The target is a PAS domain-containing protein from Ferrovibrio: MLRDFLTYMRAIHPADRLPARSDFDPMAIPHLLSHLVLVQVERGVDSTRFLVRVAGEMVLRAAPVPLMNRYIDTSVNLHKTPDESEARIVSVRRQVADTGVTRHFYGKVNIPFRFNFADMEYAHCPLADDGETVDRVLSAFYYHGAPDS

The starting minibinder, our first reference: NEEDEDEEIDAKELLEKAKKVKEENKEKLEKDPELGKMMNFVLTLVGFYEDLGEPGKKRLKKTVFILLKGIAGESEKDRKKALKLFDELIKNN

Computed backbone of the complex, before any changes:
Amino acid sequence: MLRDFLTYMRAIHPADRLPARSDFDPMAIPHLLSHLVLVQVERGVDSTRFLVRVAGEMVLRAAPVPLMNRYIDTSVNLHKTPDESEARIVSVRRQVADTGVTRHFYGKVNIPFRFNFADMEYAHCPLADDGETVDRVLSAFYYHGAPDS
Amino acid sequence: NEEDEDEEIDAKELLEKAKKVKEENKEKLEKDPELGKMMNFVLTLVGFYEDLGEPGKKRLKKTVFILLKGIAGESEKDRKKALKLFDELIKNN
Repeated sequence: MLRDFLTYMRAIHPADRLPARSDFDPMAIPHLLSHLVLVQVERGVDSTRFLVRVAGEMVLRAAPVPLMNRYIDTSVNLHKTPDESEARIVSVRRQVADTGVTRHFYGKVNIPFRFNFADMEYAHCPLADDGETVDRVLSAFYYHGAPDS
Repeated sequence: NEEDEDEEIDAKELLEKAKKVKEENKEKLEKDPELGKMMNFVLTLVGFYEDLGEPGKKRLKKTVFILLKGIAGESEKDRKKALKLFDELIKNN
């Protein structure tokens, strides 16, 4: 699953620039749509925030909070003391937005997801309408060992 | 070939059409898991519409209208056409 996503994102990547949001075609990878999240990057004076524009059904079912039209940092920070897994959700996307480099992860994530699974795997890929300044981050999430639901 | 005729529609209208079809066919969608999956696929697909280039928008609209007609219509032929297209889309890469 993640291999198909990354293969497609590499195929649409122009030489010497980042892909624009218009280069992405969800009809090219329809079998992955339920696993995707698209966030808009919003750069403020002292913070960078990520607004969820699109989220696939599998991601919505897994998430402990509503995601659509919410900022990532407010969607997973549920009145608990700061947690490394919650902080990483924002920081990894910030790394992608700042560097324009895709990030990949496989492992344990300490988030109270709504169903059980063994490991989470994800990738966050940059999009930039001008080819340089990341304005979207497109992500795919896979829940290894989850029951068919 | 009438399915090649373009309609001028923006993202808001397309989303509203999809949501209306879902609401009006709620019982049908609950009784048929495959139609339910198809409806959710349509809603996700429409969410990407604003972020597509013109060729992508054209193809997305065509697909969404076929799938919505299969959900909302009374024709068994339309439903089978939509489900066949949906199966080809999610199985294929």

All structures here, and all effects on binding, are computational predictions rather than measurements.

The binder's Phe48, on helix 2, nestles among target Phe24, Pro26, Leu33, Leu36, Leu38, Val54 and Leu138. What's the binding verdict on Phe48Ala?

Prediction: Unfavorable, with much weaker binding expected. The mutant cannot be placed reliably on the target, probably because alanine leaves this hydrophobic patch unfilled.

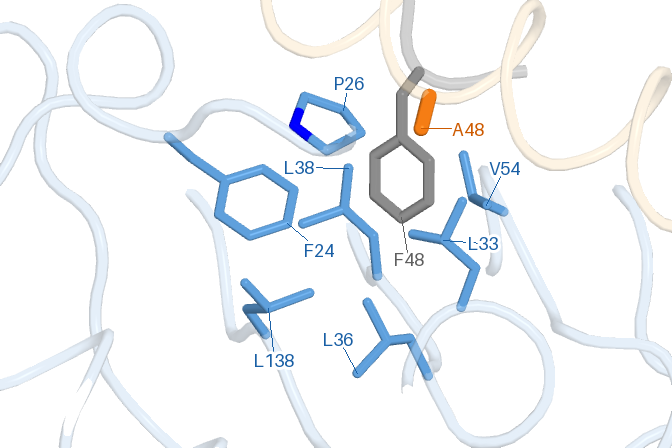
Phe48Ala, with the old side chain gray, the new one orange and target residues, including Phe24, Leu38 and Val54, blue. These views use one predicted model apiece and draw its polar contacts as dashes; only those that persist from model to model count as bonds in the text.

Binder Asn40 rests against target Glu57, and binder Leu52 joins Phe48 on target Pro26. Is Asn40Glu + Phe48Asp + Leu52Ile enhancing, neutral or detrimental?

Prediction: Strongly detrimental, with no convincing bound arrangement. Burying aspartate among hydrophobic residues is a likely cost, though the swaps aren't separated.

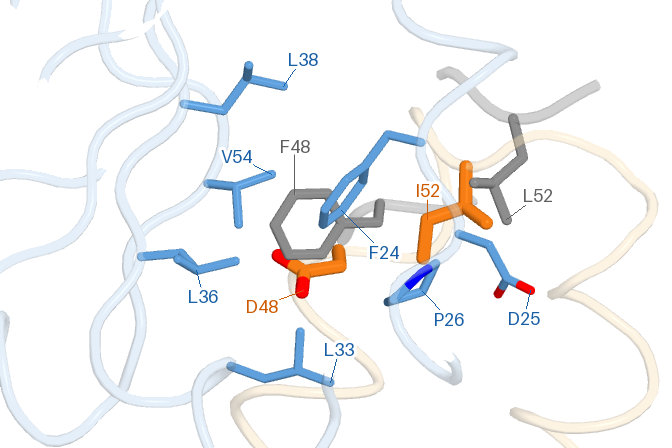
Phe48Asp and Leu52Ile near target Phe24, Asp25 and Pro26.

Along helix 2 from Phe48, binder Phe41 covers target Pro30 and Leu33, while binder Leu45 meets target Pro26, Met27 and Leu33. What does Phe41Arg + Leu45Val + Phe48Leu do to binding?

Prediction: Modelled binding weakens, and the binder's placement is uncertain. Shrinking two hydrophobic side chains and charging a third plausibly erodes the contact face.

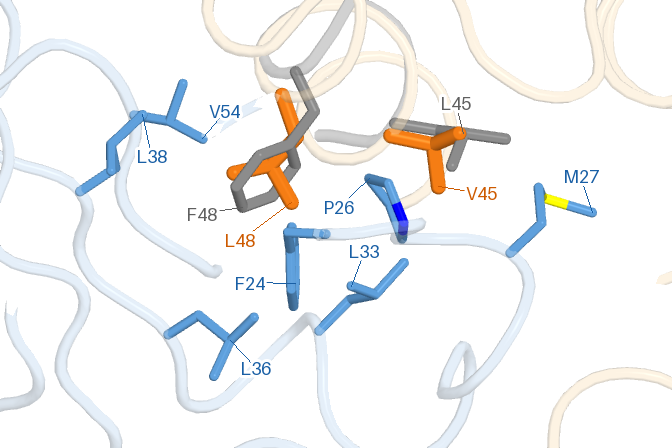
Phe48Leu and Leu45Val near target Pro26, Met27 and Leu33.

The reference still has Asn40 against target Glu57 and Phe48 in the hydrophobic patch. What's the verdict on Asn40Asp + Phe48Leu?

Prediction: Unfavorable, with weaker computed binding. Binder Leu48 holds part of the patch and makes a backbone hydrogen bond to target Arg21, but binder Asp51 loses its packing and salt bridge with that arginine. The new Asp40 sits near target Glu57, so charge repulsion may contribute.

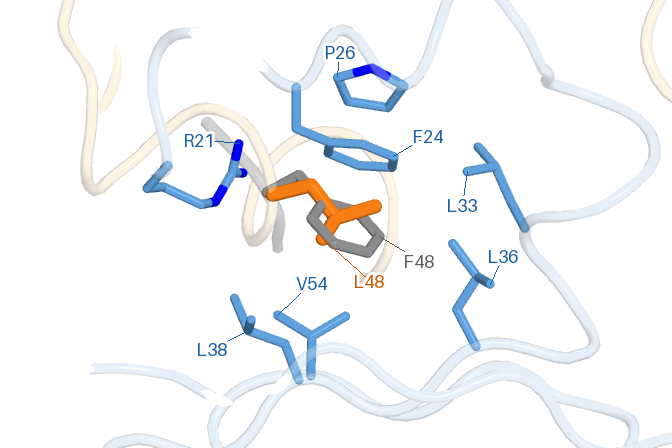
Phe48Leu near target Arg21, Phe24 and Val54.

Binder Leu45 lies on target Pro26, Met27 and Leu33, and binder Leu89, on helix 4, meets target Met27 and Pro30. How would you classify Leu45Ile + Leu89Asp?

Prediction: Detrimental. Ile45 keeps the same partners, whereas Asp89 only grazes target Pro30. Lost hydrophobic contact at position 89 seems the likelier cause.

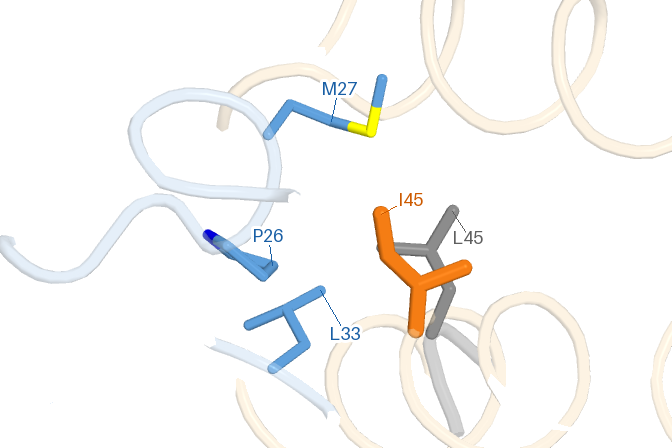
Leu45Ile beside target Pro26, Met27 and Leu33.

Binder Phe48 fills the hydrophobic patch, and Leu52, in the following loop, leans on target Pro26. What consequence does Phe48Leu + Leu52Val have?

Prediction: Essentially none, so the reference stays. Val52 still reaches target Pro26, and Leu48 retains target Phe24, Pro26, Leu38 and Val54. In this pairing, leucine apparently covers enough of the patch.

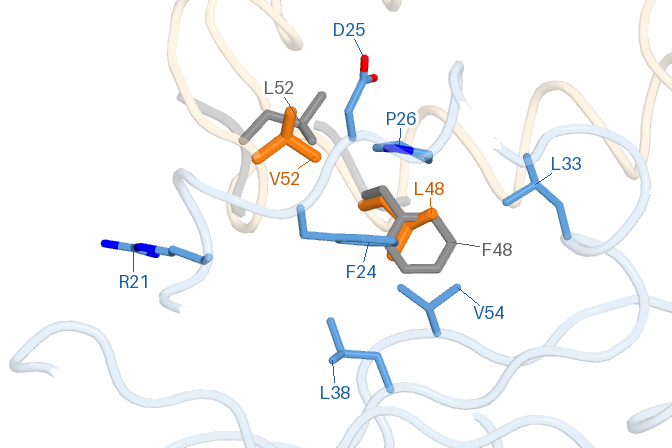
Phe48Leu and Leu52Val near target Phe24, Pro26 and Leu38.

Gly53, in the same binder loop, just brushes target Ser22. What's the verdict on Gly53Leu?

Prediction: Indifferent, with no real change. Leu53 finds no lasting partner. Binder Asn93 gains a hydrogen bond to target His31 while binder Leu52 leaves target Pro26, changes that may offset each other.

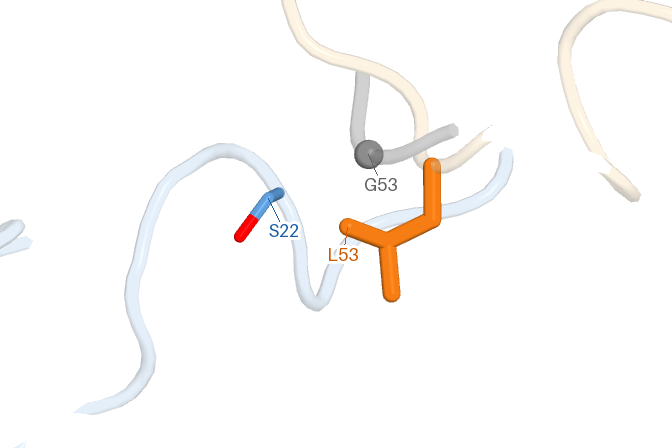
Gly53Leu beside target Ser22.

Neither Lys19 on the binder's helix 1 nor Leu35 on its helix 2 consistently touches the target. Is Lys19Glu + Leu35Phe enhancing, neutral or detrimental?

Prediction: Enhancing, and this mutant becomes the reference. Neither new residue engages the target steadily, so their contacts don't explain the gain.

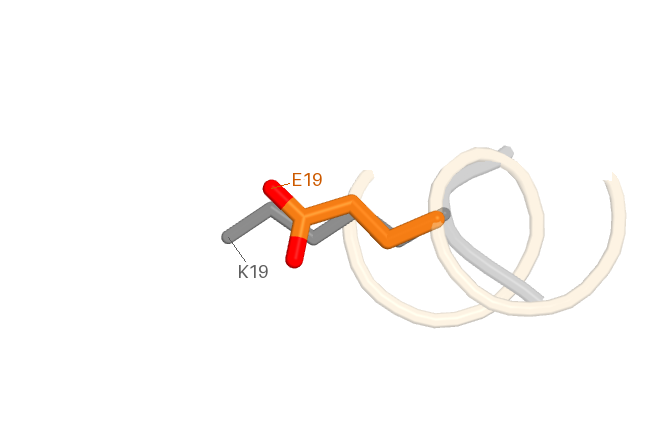
Lys19Glu, with no target residue close enough to draw.

Binder Phe48 now contacts target Phe24, Pro26, Leu38, Val54 and Leu138, with a backbone hydrogen bond to target Arg21. What does Phe48Pro do to binding?

Prediction: Computed binding becomes far weaker, and no dependable complex emerges. Proline removes the large ring and probably distorts the helix too.

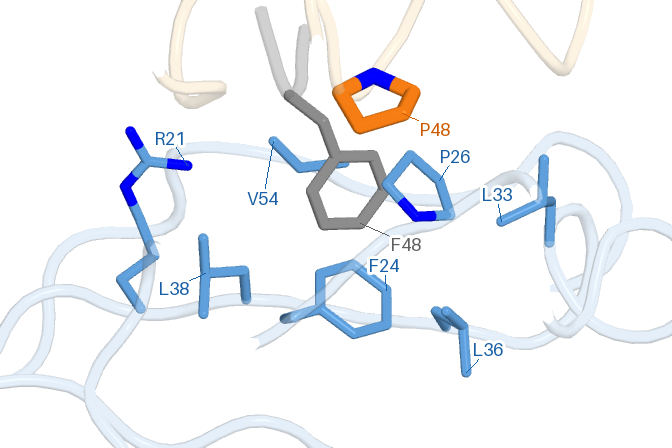
Phe48Pro near target Arg21, Phe24 and Leu38.

In this reference, the binder's Gly53 has no regular target partner. What's the verdict on Gly53Lys?

Prediction: Favorable, with stronger binding expected, and the swap joins the reference. Lys53 settles against target Ser22. Its flexible, charged side chain may suit this polar edge better than leucine does.

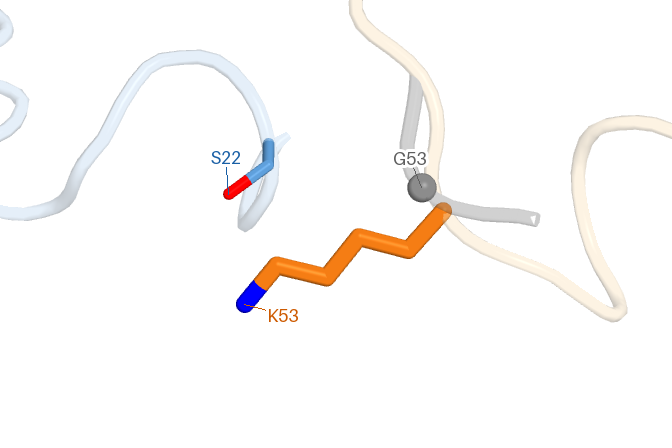
Gly53Lys beside target Ser22.

Binder Leu60, on helix 3, skims target Pro26 and Met27. Near the binder's C-terminus, Ile90 brushes target His31 and Asn92 rests against it. How would you classify Leu60Glu + Ile90Leu + Asn92Leu?

Prediction: Strongly detrimental, with no trustworthy docking. A charge at position 60 could disturb the binder's fold or its hydrophobic face, but no swap is tested alone.

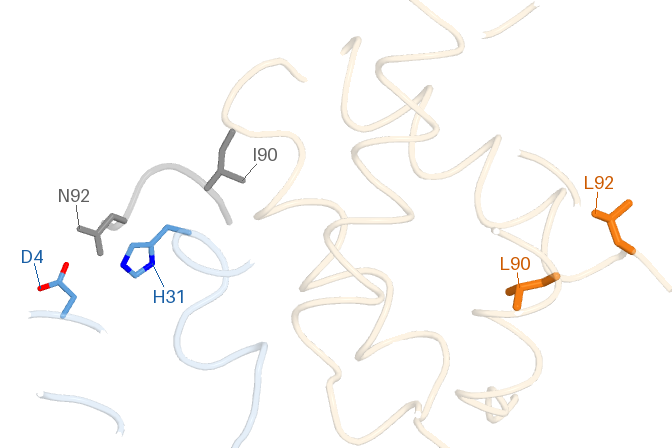
Asn92Leu and Ile90Leu, laid onto the reference's pose, near target Asp4 and His31.

Binder Phe41 spans target Pro30 and Leu33. What consequence does Phe41Leu have?

Prediction: Modelled binding becomes much weaker. Leu41 keeps target Leu33 but loses Pro30. Aromatic rings stack well against proline, and leucine probably lacks the reach and flat face to substitute.

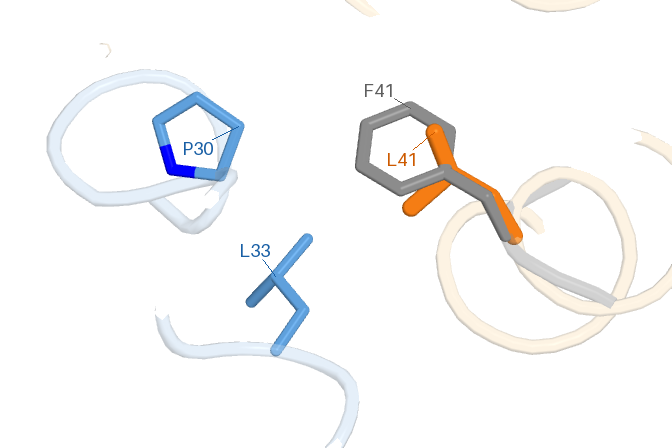
Phe41Leu beside target Pro30 and Leu33.

Next door on the binder, Val42 makes no sustained target contact. What's the verdict on Val42Ile?

Prediction: Indifferent, and the reference stands. Ile42 also stays out of the interface, which may be why its extra carbon matters little.

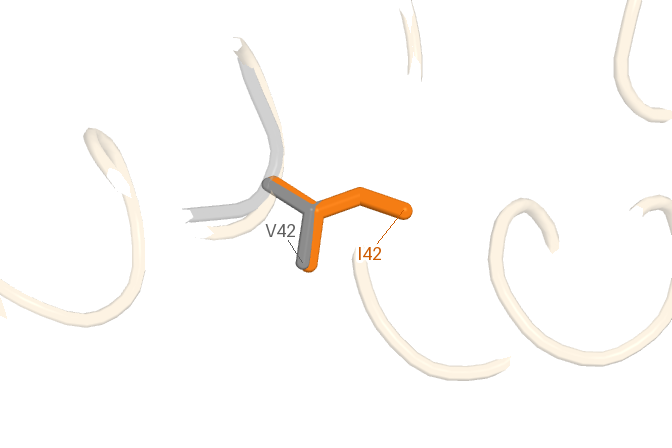
Val42Ile, with no target residue in drawing range.

Binder Asp51 forms salt bridges with target Arg21 and Arg136, and binder Thr63, on helix 3, touches target Met27. Is Asp51Leu + Thr63Trp enhancing, neutral or detrimental?

Prediction: Strongly detrimental, despite new contacts. Leu51 meets target Arg21, Leu38 and Val54, and Trp63 covers target Met27 and Pro30. But the salt bridges vanish and the binder shifts, pulling its Phe41 off target Leu33 and its Leu45 off target Pro26. Those losses seem to outweigh the added packing.

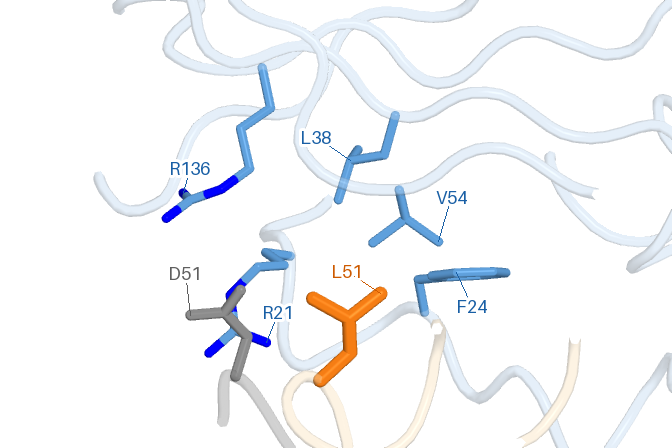
Asp51Leu near target Arg21, Leu38, Val54 and Arg136.

Binder Arg59, on helix 3, forms a salt bridge with target Asp25, while binder Phe48 occupies the hydrophobic patch. What does Phe48Leu + Arg59Glu do to binding?

Prediction: Binding is expected to weaken. Leu48 keeps only target Pro26 and Val54, and Glu59 trades the bridge for contact with target Met27. Binder Asn40 also loses its hydrogen bond to target Glu57, and binder Asp51 its bridge to target Arg21. Thinner packing and lost polar links probably share the blame.

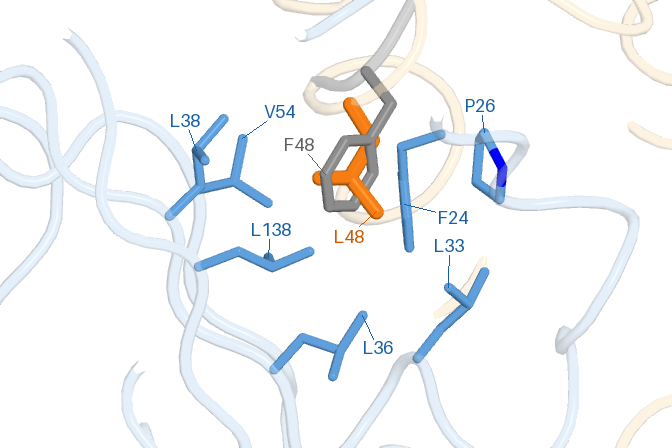
Phe48Leu near target Phe24, Pro26 and Val54.

Binder Val42, Gly56 and Lys77, on helices 2, 3 and 4 respectively, all lack steady target partners. What's the verdict on Val42Ile + Gly56Ser + Lys77Glu?

Prediction: Favorable, with stronger computed binding, and all three swaps enter the reference. Ser56 hydrogen-bonds to target Asp25, while the others remain outside the interface. Since Val42Ile alone is neutral, the new hydroxyl is a plausible cause, though Lys77Glu may contribute.

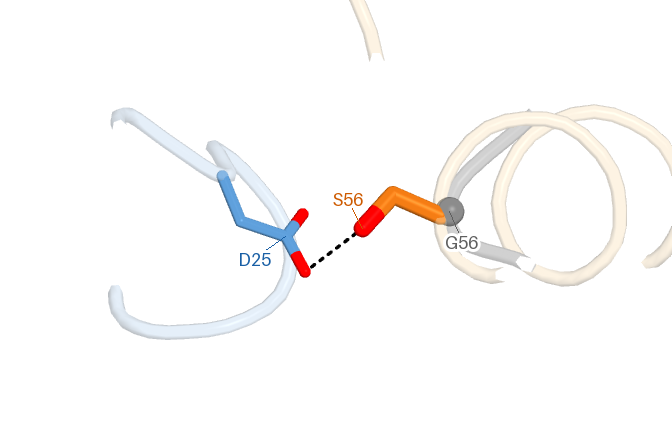
Gly56Ser beside target Asp25.

Binder Lys37, on helix 2, makes glancing contact with target Glu57. How would you classify Lys37Arg?

Prediction: Neutral, and the swap isn't kept. Arg37 offers the same charge and similarly faint contact. Binder Arg59 loses its bridge to target Asp25, suggesting that link is dispensable here.

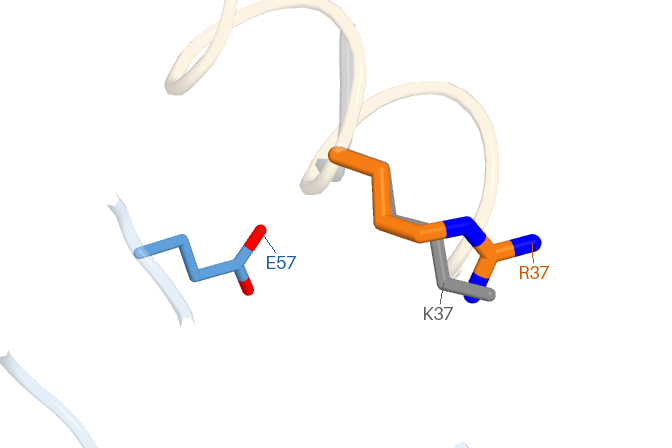
Lys37Arg beside target Glu57.

The best design carries Lys19Glu + Leu35Phe + Val42Ile + Gly53Lys + Gly56Ser + Lys77Glu. Its interface is confidently modelled, and it is predicted to bind far better than the starting design.

Its sequence: NEEDEDEEIDAKELLEKAEKVKEENKEKLEKDPEFGKMMNFILTLVGFYEDLKEPSKKRLKKTVFILLKGIAGESEEDRKKALKLFDELIKNN

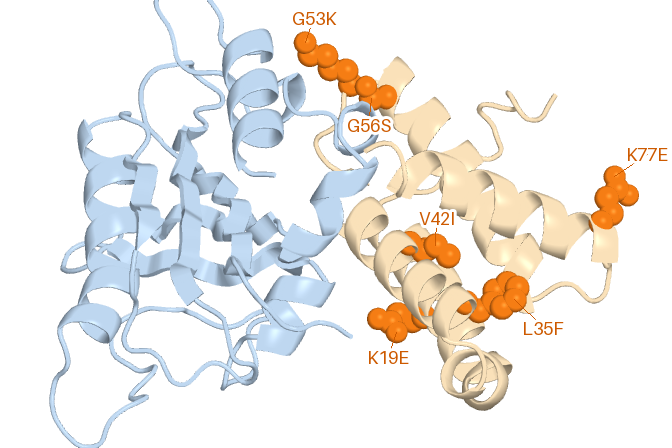
The whole final complex, with the target pale blue, the binder pale orange and side chains that differ from the start as orange spheres.

The predictions favor a binder that lays large hydrophobic side chains from helix 2 across the target's nonpolar surface. Binder Phe48 fills the patch around target Phe24, Pro26, Leu38 and Val54, and binder Phe41 spans target Pro30 and Leu33. The binder's Thr44, Leu45, Leu52, Thr63 and Leu89 complete this face. Position 41 appears to need its aromatic ring. Position 48 does best with phenylalanine, and leucine matches it only when paired with Leu52Val.

Around that core, the predictions favor complementary polar groups. In the best design, binder Asp51 pairs with target Arg136, and binder Asn40 hydrogen-bonds to target Glu57. Binder Lys53 touches target Ser22 and forms a salt bridge with target Asp23, while binder Ser56 and Arg59 both engage target Asp25.

They argue against alanine or proline at binder position 48 and leucine at 41. More tentatively, because these swaps come only in combinations, they disfavor acidic residues on or beside the hydrophobic face (48, 60, 89) or opposite the target's own acids (40, 59), and trading Asp51 and Thr63 for hydrophobic bulk.